Interviewer: The target is a bacterial cytochrome c-552/4 domain-containing protein.

Target sequence: MKMRILILIFMVAFIGNSSLKAQEFTYVGANKCKMCHNKVETGGQYAQWVESRHSKAMESLSATEALDPKCNKCHSTHGSVKIDLVTGLKVTEGVSCESCHGPGSAYFPNAIMKSREASMAKGLILPTEKVCVTCHNPESKHYKGFNYKEALAKVAHPKPAA

Starting minibinder sequence: GEEEDEEEEEDDEEDEFLLEMLEAMEKQLDKYYLQNAGYDPKDKPIRKLIFKMLMMISKLIDELEKIMEEKERERARRA

Co-folded model of the target and the binder:
Amino acid sequence: MKMRILILIFMVAFIGNSSLKAQEFTYVGANKCKMCHNKVETGGQYAQWVESRHSKAMESLSATEALDPKCNKCHSTHGSVKIDLVTGLKVTEGVSCESCHGPGSAYFPNAIMKSREASMAKGLILPTEKVCVTCHNPESKHYKGFNYKEALAKVAHPKPAA
Amino acid sequence: GEEEDEEEEEDDEEDEFLLEMLEAMEKQLDKYYLQNAGYDPKDKPIRKLIFKMLMMISKLIDELEKIMEEKERERARRA
């Protein structure tokens, strides 16, 4: 009786672990995006982001604020996600690619990235205003209203026409 | 010619080594910073120091990468 119950508990714990992993993409960090998205001929998306306020969002915090989850959850992609999903994010990269485009572990390989449809099936998000207002809302210390059209014009980095 | 090419290759190896060292340091400090993730925000002098070091190392990496990119552009102009 006790040995059979112990085996059952062991098997249930194993099965439960496997089920939880099946749904999770992880955050690989902006350096993985740089490998392909830092060329002018393909749009220079990484370079545009590096010059943006998003990439520098942790620099704007004091050391005390940087340790505060209420601050760092919006000032960094790292602070916005569960630590178990972080495989390559750095706190110093601020608000980076995966905050807007979703966790990249399944879509960042070149074979998947060649197809928008395949990438979206693997978790790529084409961002809408919904992503932006998760942080750009009245709870933000510096909130002065949010105009999506104006904000999009500043951060959009489309692929150039062929 | 050949001596100039060897000097440029040595500079590239030194730059790449320094970049690798800075990135390894950044990765290790990120790990220490992460070990305290989810901790109630108390003033912890060592965690504040680690954050400041991370910001400094990130800037050094950015500057080194700019230097390496300028060297590549200079070589392209000479070629």

Designer: All the structures and outcomes here are computed predictions, not measurements.

Interviewer: The first step changes the binder with P41->G in the loop, and K52->M and E65->L in helix 2. The start has no reliable pose, so their contacts are unknown. Should I expect a boost in binding?

Designer: No, a decline is predicted. The pose stays uncertain, so contacts cannot explain it. The start remains the working design.

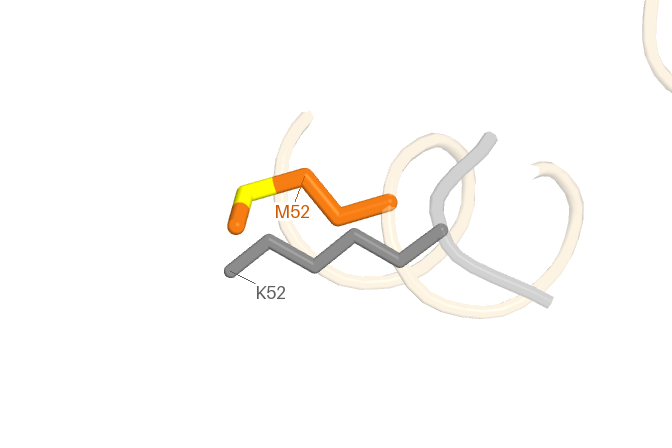
K52->M, with no target residue near enough to draw; close-ups show old side chains in gray, new ones in orange and target residues in blue. Here and below, any dashes link polar atoms that lie close in one sampled model; the description keeps to bonds found in a majority of the models.

Interviewer: Next are E26->P in helix 1 and S58->T in helix 2, also without known contacts. True or false: binding changes very little.

Designer: False; predicted binding deteriorates, and both are dropped. No clear pose emerges, though proline may disrupt the helix.

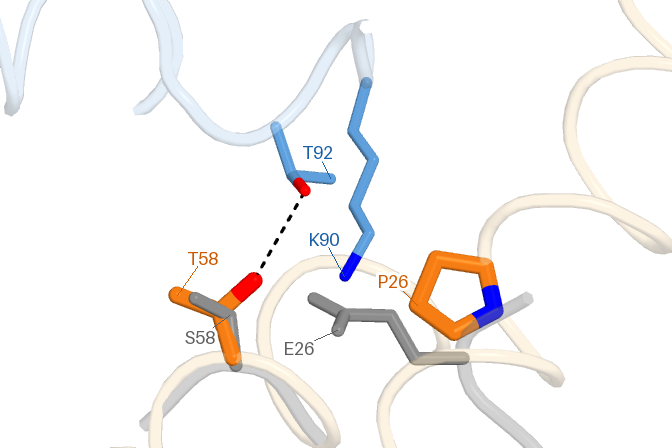
E26->P and S58->T, with target K90 and T92.

Interviewer: With F51->L, L54->H and M55->N in helix 2, does the binder attach better?

Designer: No, it is predicted to attach less well. Its placement is unresolved before and after, so I can't single out a cause.

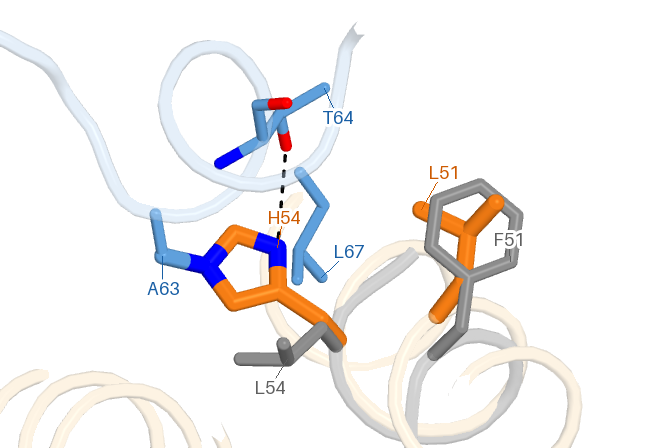
F51->L and L54->H, with target A63, T64 and L67.

Interviewer: How would you characterise the impact of F51->Y and S58->Q, on that same helix?

Designer: The modelled bound state is destabilised. Both add polar bulk, but there is no dependable pose to show whether that matters.

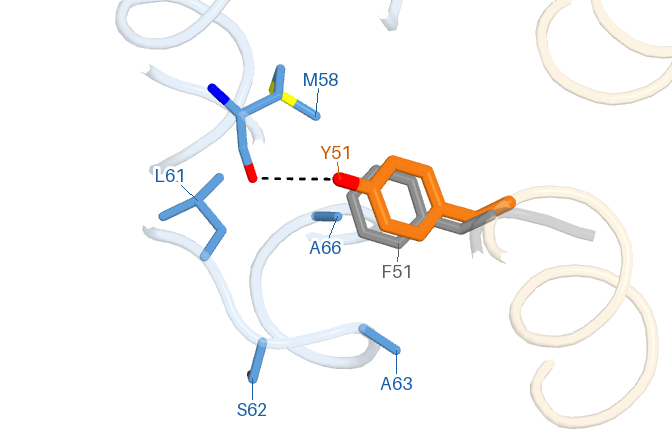
F51->Y, with target M58, L61, S62, A63 and A66.

Interviewer: Should I expect a boost from pairing F51->L with K52->Y?

Designer: No, expect a decline, again without a settled pose. Each step replacing the binder's F51 fares worse, although it never changes alone.

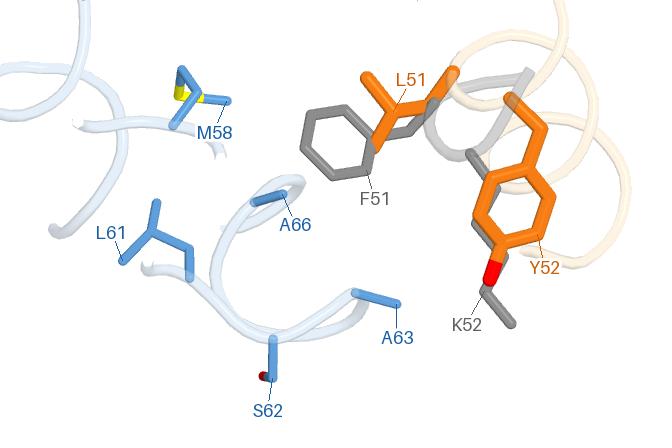
F51->L and K52->Y, with target M58, L61, S62, A63 and A66.

Interviewer: Take Y33->K in helix 1 and K48->A in helix 2. True or false: binding barely changes.

Designer: False; it deteriorates in the prediction. There are no trustworthy contacts to say why.

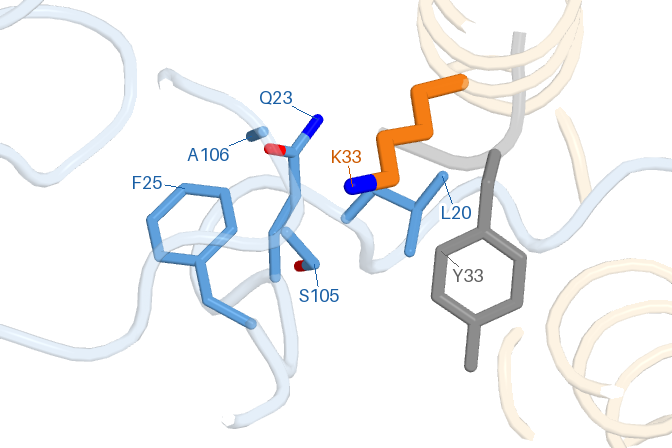
Y33->K, with target L20, Q23, F25, S105 and A106.

Interviewer: Does the binder attach better with D30->Y and L34->Y in helix 1, plus P41->N in the loop?

Designer: No, weaker attachment is predicted, and the pose is still undefined. The working design is still the start.

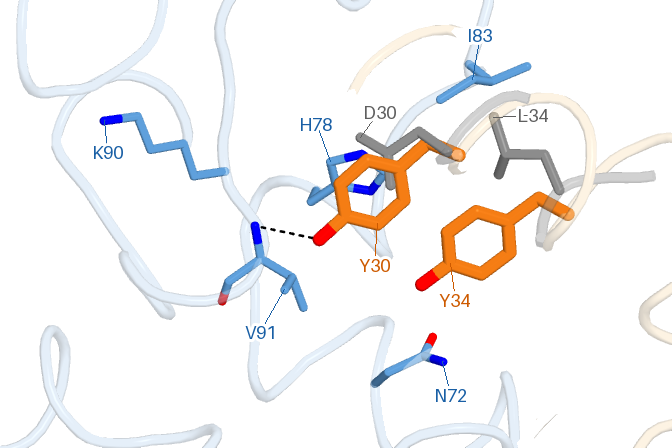
D30->Y and L34->Y, with target N72, H78, I83, K90 and V91.

Interviewer: What do E23->Y and L34->K, both in helix 1 and without known contacts, do to the bound state?

Designer: The prediction is that they stabilise it, and a credible pose appears. The binder's K34 lies against target H78, I83 and V91 and hydrogen-bonds to the L89 backbone. Lysine plausibly suits the spot because its carbon chain can pack while its tip donates a hydrogen bond, which leucine's side chain cannot. Y23 finds no lasting partner, but the changes aren't tested separately. Both enter the working design.

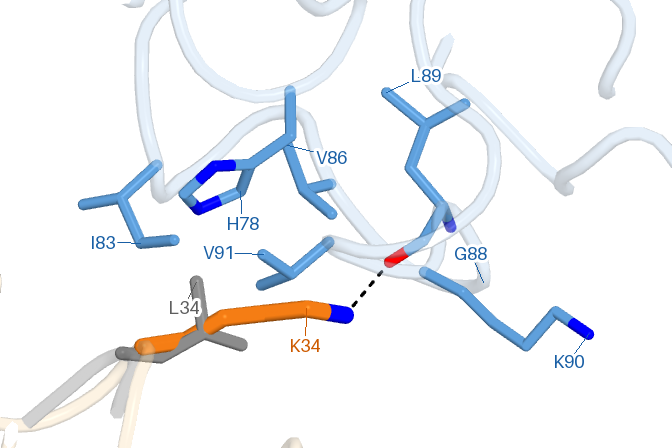
L34->K, with target H78, I83, V86, G88, L89, K90 and V91.

Interviewer: Now G38->Q in helix 1, with R47->A and D62->R in helix 2. Of the old residues, only R47 has a steady contact, with target L67. Should I expect a boost?

Designer: Yes, a boost is likely, and all three are kept. R62 forms a salt bridge with target E59, which aspartate would repel, so the charge reversal may help. A47 still meets L67, and Q38 has no regular partner. Elsewhere, the binder's L54 gains target T92, while its F51 loses target V91.

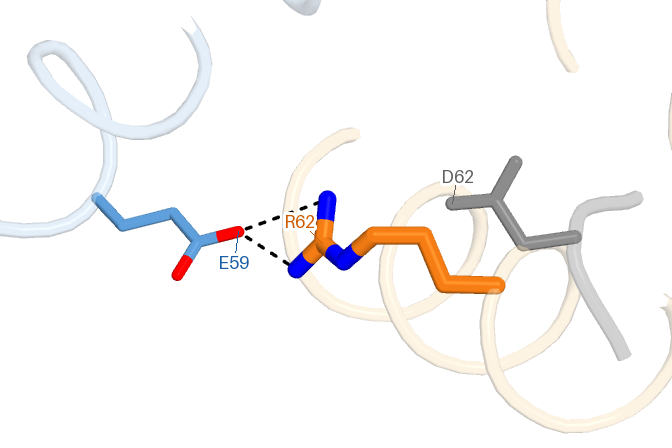
D62->R, with target E59.

Interviewer: Consider D30->S, Q35->L and E69->N. D30 rests on target K90 and hydrogen-bonds to the V91 backbone; Q35 in helix 1 and E69 in helix 2 touch nothing consistently. True or false: binding changes very little.

Designer: False; computed binding deteriorates, so none stays. S30 keeps those contacts and packs against V91, L35 reaches target I83, and N69 stays free. The pose moves, and the binder's K34 trades its hydrogen bond to target L89 for the backbones of H78 and V81. Losing negative charge beside K90 might be the cost.

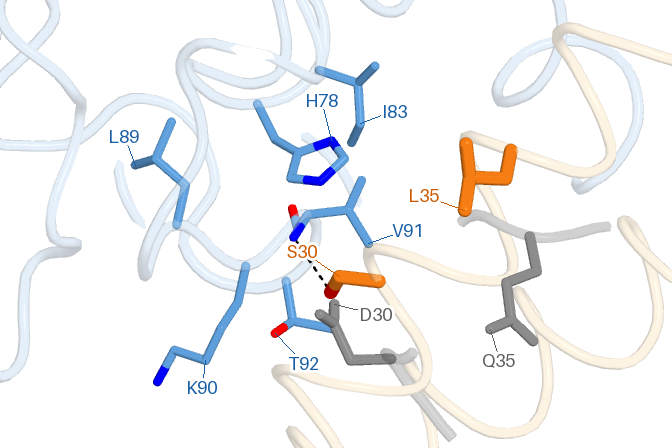
D30->S and Q35->L, with target H78, I83, L89, K90, V91 and T92.

Interviewer: What about E69->N with K27->I and S58->A? S58 touches target T92, while K27 in helix 1 and E69 lack stable contacts. Does the binder attach better?

Designer: Yes, it is predicted to, and these join the working design. N69 now hydrogen-bonds to target N38 and rests against A47. A58 keeps T92, and I27 has no firm contact. The binder's Y23 also gains a hydrogen bond to target K34. A neutral residue may suit position 69, but the same change appears in the previous, losing step, so its companions matter.

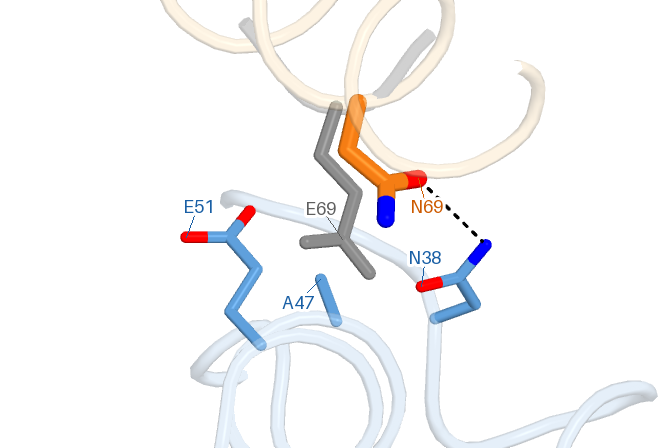
E69->N, with target N38, A47 and E51.

Interviewer: Next come E26->N, D30->S and A37->T in helix 1. E26 packs against target K90 and T92, with a salt bridge to the former and a hydrogen bond to the latter. D30 holds target K90 and the V91 backbone, and A37 grazes target L67. How does the bound state respond?

Designer: It is destabilised in the model, so these are discarded. N26 keeps the hydrogen bond but loses the salt bridge and the packing on T92. S30 adds packing on target H78 and V91, and T37 settles against L67. The binder shifts, breaking the hydrogen bonds from its Y23 to target K34 and from its own K34 to target L89. Both steps containing D30->S move the pose and lose, which suggests that aspartate helps hold it.

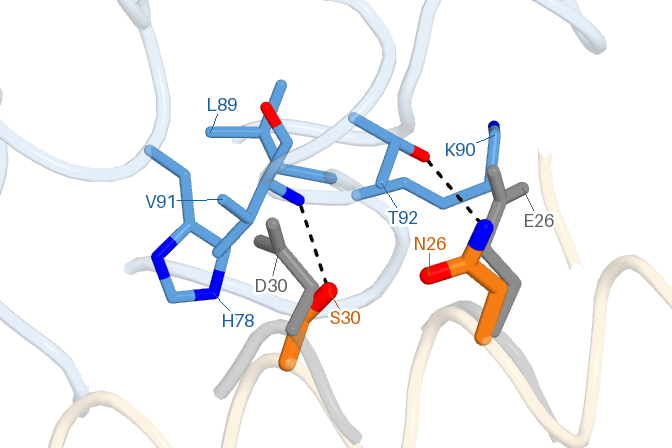
D30->S and E26->N, with target H78, L89, K90, V91 and T92.

Interviewer: In helix 2, L54 packs against target T92, and N69 contacts target N38 and A47. Should I expect a boost from L54->A with N69->Y?

Designer: Yes, a boost is predicted, and both are carried forward. Y69 spreads across target N38, V40, G44 and A47, while A54 only brushes T92. A broad ring probably covers that patch of mostly small residues better than asparagine. The binder's K59 gains a salt bridge to target E59, though its E26 and R73 lose theirs to target K90 and E51.

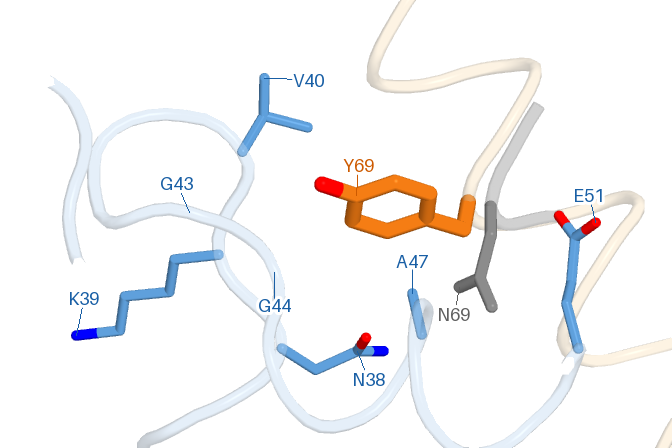
N69->Y, with target N38, K39, V40, G43, G44, A47 and E51.

Interviewer: Then Y23->D and Y69->E. Y23 hydrogen-bonds to target K34, and Y69 covers that patch. True or false: binding changes very little.

Designer: False; predicted binding deteriorates sharply, and both tyrosines stay. E69 has no persistent contact. D23 forms a salt bridge with target K90, but the binder's K34 loses target L89 and its K59 loses target E59. The new charge pairing apparently cannot make up for those losses and the uncovered patch.

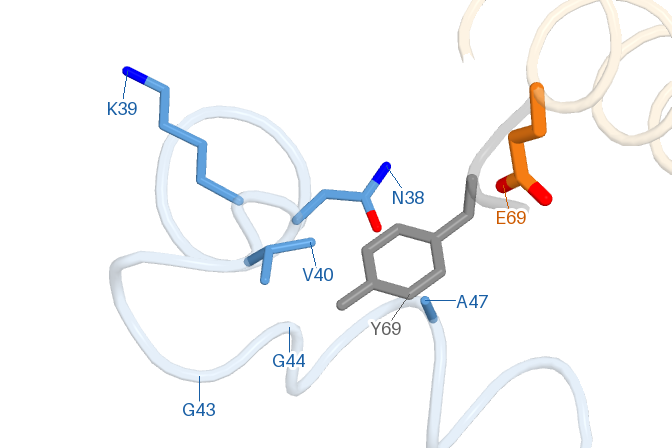
Y69->E, with target N38, K39, V40, G43, G44 and A47.

Interviewer: E26 lies against target K90 and T92, hydrogen-bonding to T92, and R73 in helix 2 touches target V40. Does the binder attach better after E26->H and R73->H?

Designer: No, it is expected to attach far less well, so neither is kept. H26 retains K90 and the hydrogen bond but stops packing on T92, and H73 still touches V40. The binder's E72 also comes near target E41, a like charge. That repulsion and the lost acid beside K90 may contribute, but the contacts explain so large a drop only partly.

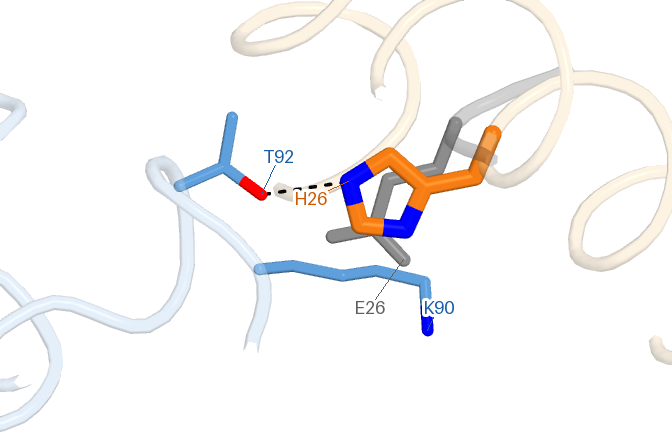
E26->H, with target K90 and T92.

Interviewer: I27 just skims target K90. E65, in helix 2, forms a salt bridge with target K34, and packs against and hydrogen-bonds to target Y46. What is the impact of I27->M and E65->D?

Designer: The modelled bound state is essentially unaltered, and the working design stands. M27 makes no steady contact. The shorter D65 gives up Y46 and touches target V50, but keeps the salt bridge, so the charge may matter more than the reach.

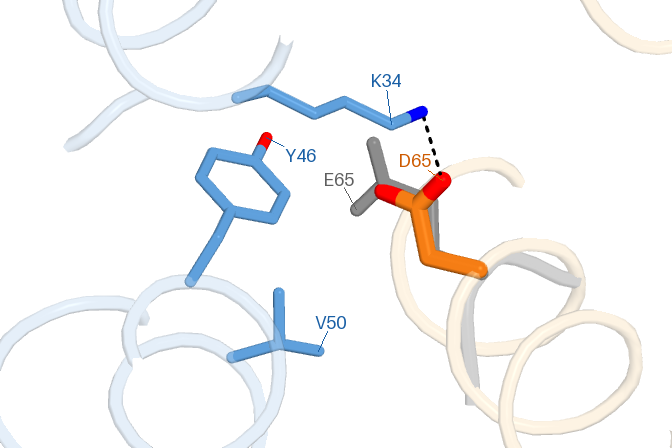
E65->D, with target K34, Y46 and V50.

Interviewer: R62 now rests on target W49 and V50, and Y69 on the patch around target V40. Should I expect a boost from R62->D and Y69->D?

Designer: No, expect a steep decline; both are rejected. D62 hardly reaches V50, D69 loses the patch, and the binder's E65 lets go of target Y46. Short, charged aspartates probably can't replace the packing of a long chain and a ring.

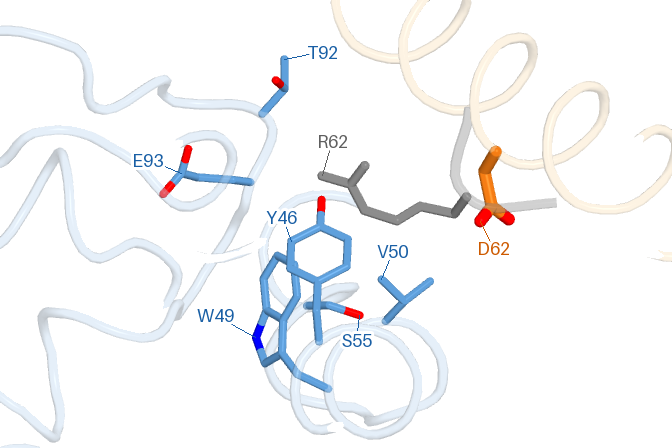
R62->D, with target Y46, W49, V50, S55, T92 and E93.

Interviewer: Take E26->M and Y69->R, with E26 on target K90 and T92, and Y69 on its patch. True or false: binding changes very little.

Designer: False; predicted binding deteriorates greatly, and no reliable pose remains. I can't divide the blame, but methionine lacks glutamate's charge, and position 69 has fared badly with either charge in place of its ring.

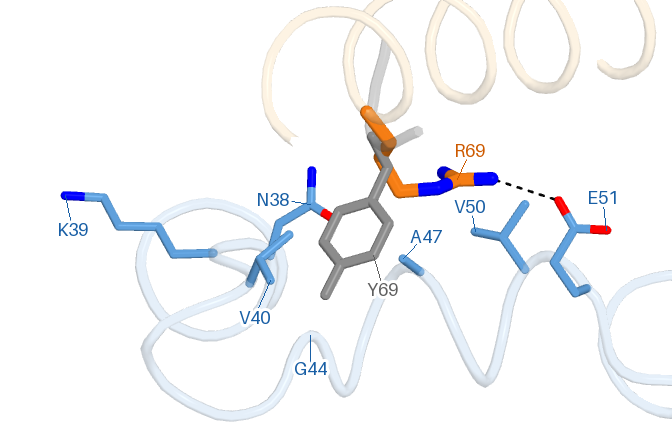
Y69->R, with target N38, K39, V40, G44, A47, V50 and E51.

Interviewer: Which design is best overall?

Designer: The working design reached with L54->A and N69->Y. It also carries E23->Y, K27->I, L34->K, G38->Q, R47->A, S58->A and D62->R. It is predicted to bind far better than the start, with a confidently modelled interface.

Its sequence is: GEEEDEEEEEDDEEDEFLLEMLYAMEIQLDKYYKQNAQYDPKDKPIAKLIFKMAMMIAKLIRELEKIMYEKERERARRA

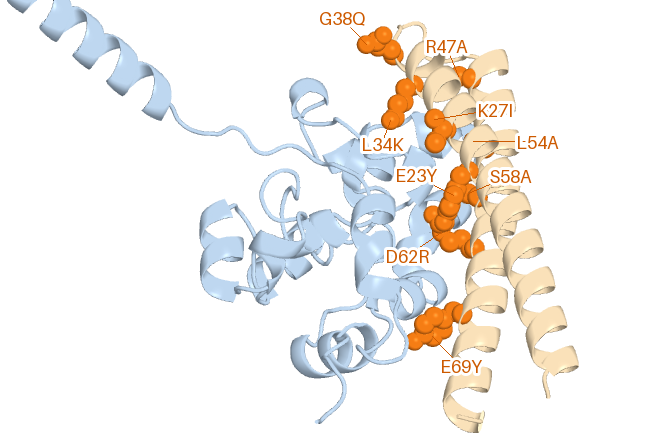
The final complex, with the target in pale blue, the binder in pale orange and side chains that differ from the start as orange spheres.

Interviewer: What does this target want from a binder?

Designer: On helix 1, the predictions favor acidic residues at 26 and 30, beside target K90, V91 and T92, and a lysine at 34 that packs on target H78 and V91 and reaches the L89 backbone.

On helix 2, they favor an aromatic ring at 69 over target N38, V40, G44 and A47, a long arginine at 62 against W49 and V50, and either acid at 65 facing target K34. Between those ends of the interface, the binder's Y33, K48, F51 and M55 cover a largely nonpolar surface including target M58, A63, A66 and L67, and its K59 pairs with target E59.

They argue against a charge at 69, aspartate at 62, serine at 30 and replacing E26. Every step combines changes, so these preferences are inferences about individual residues.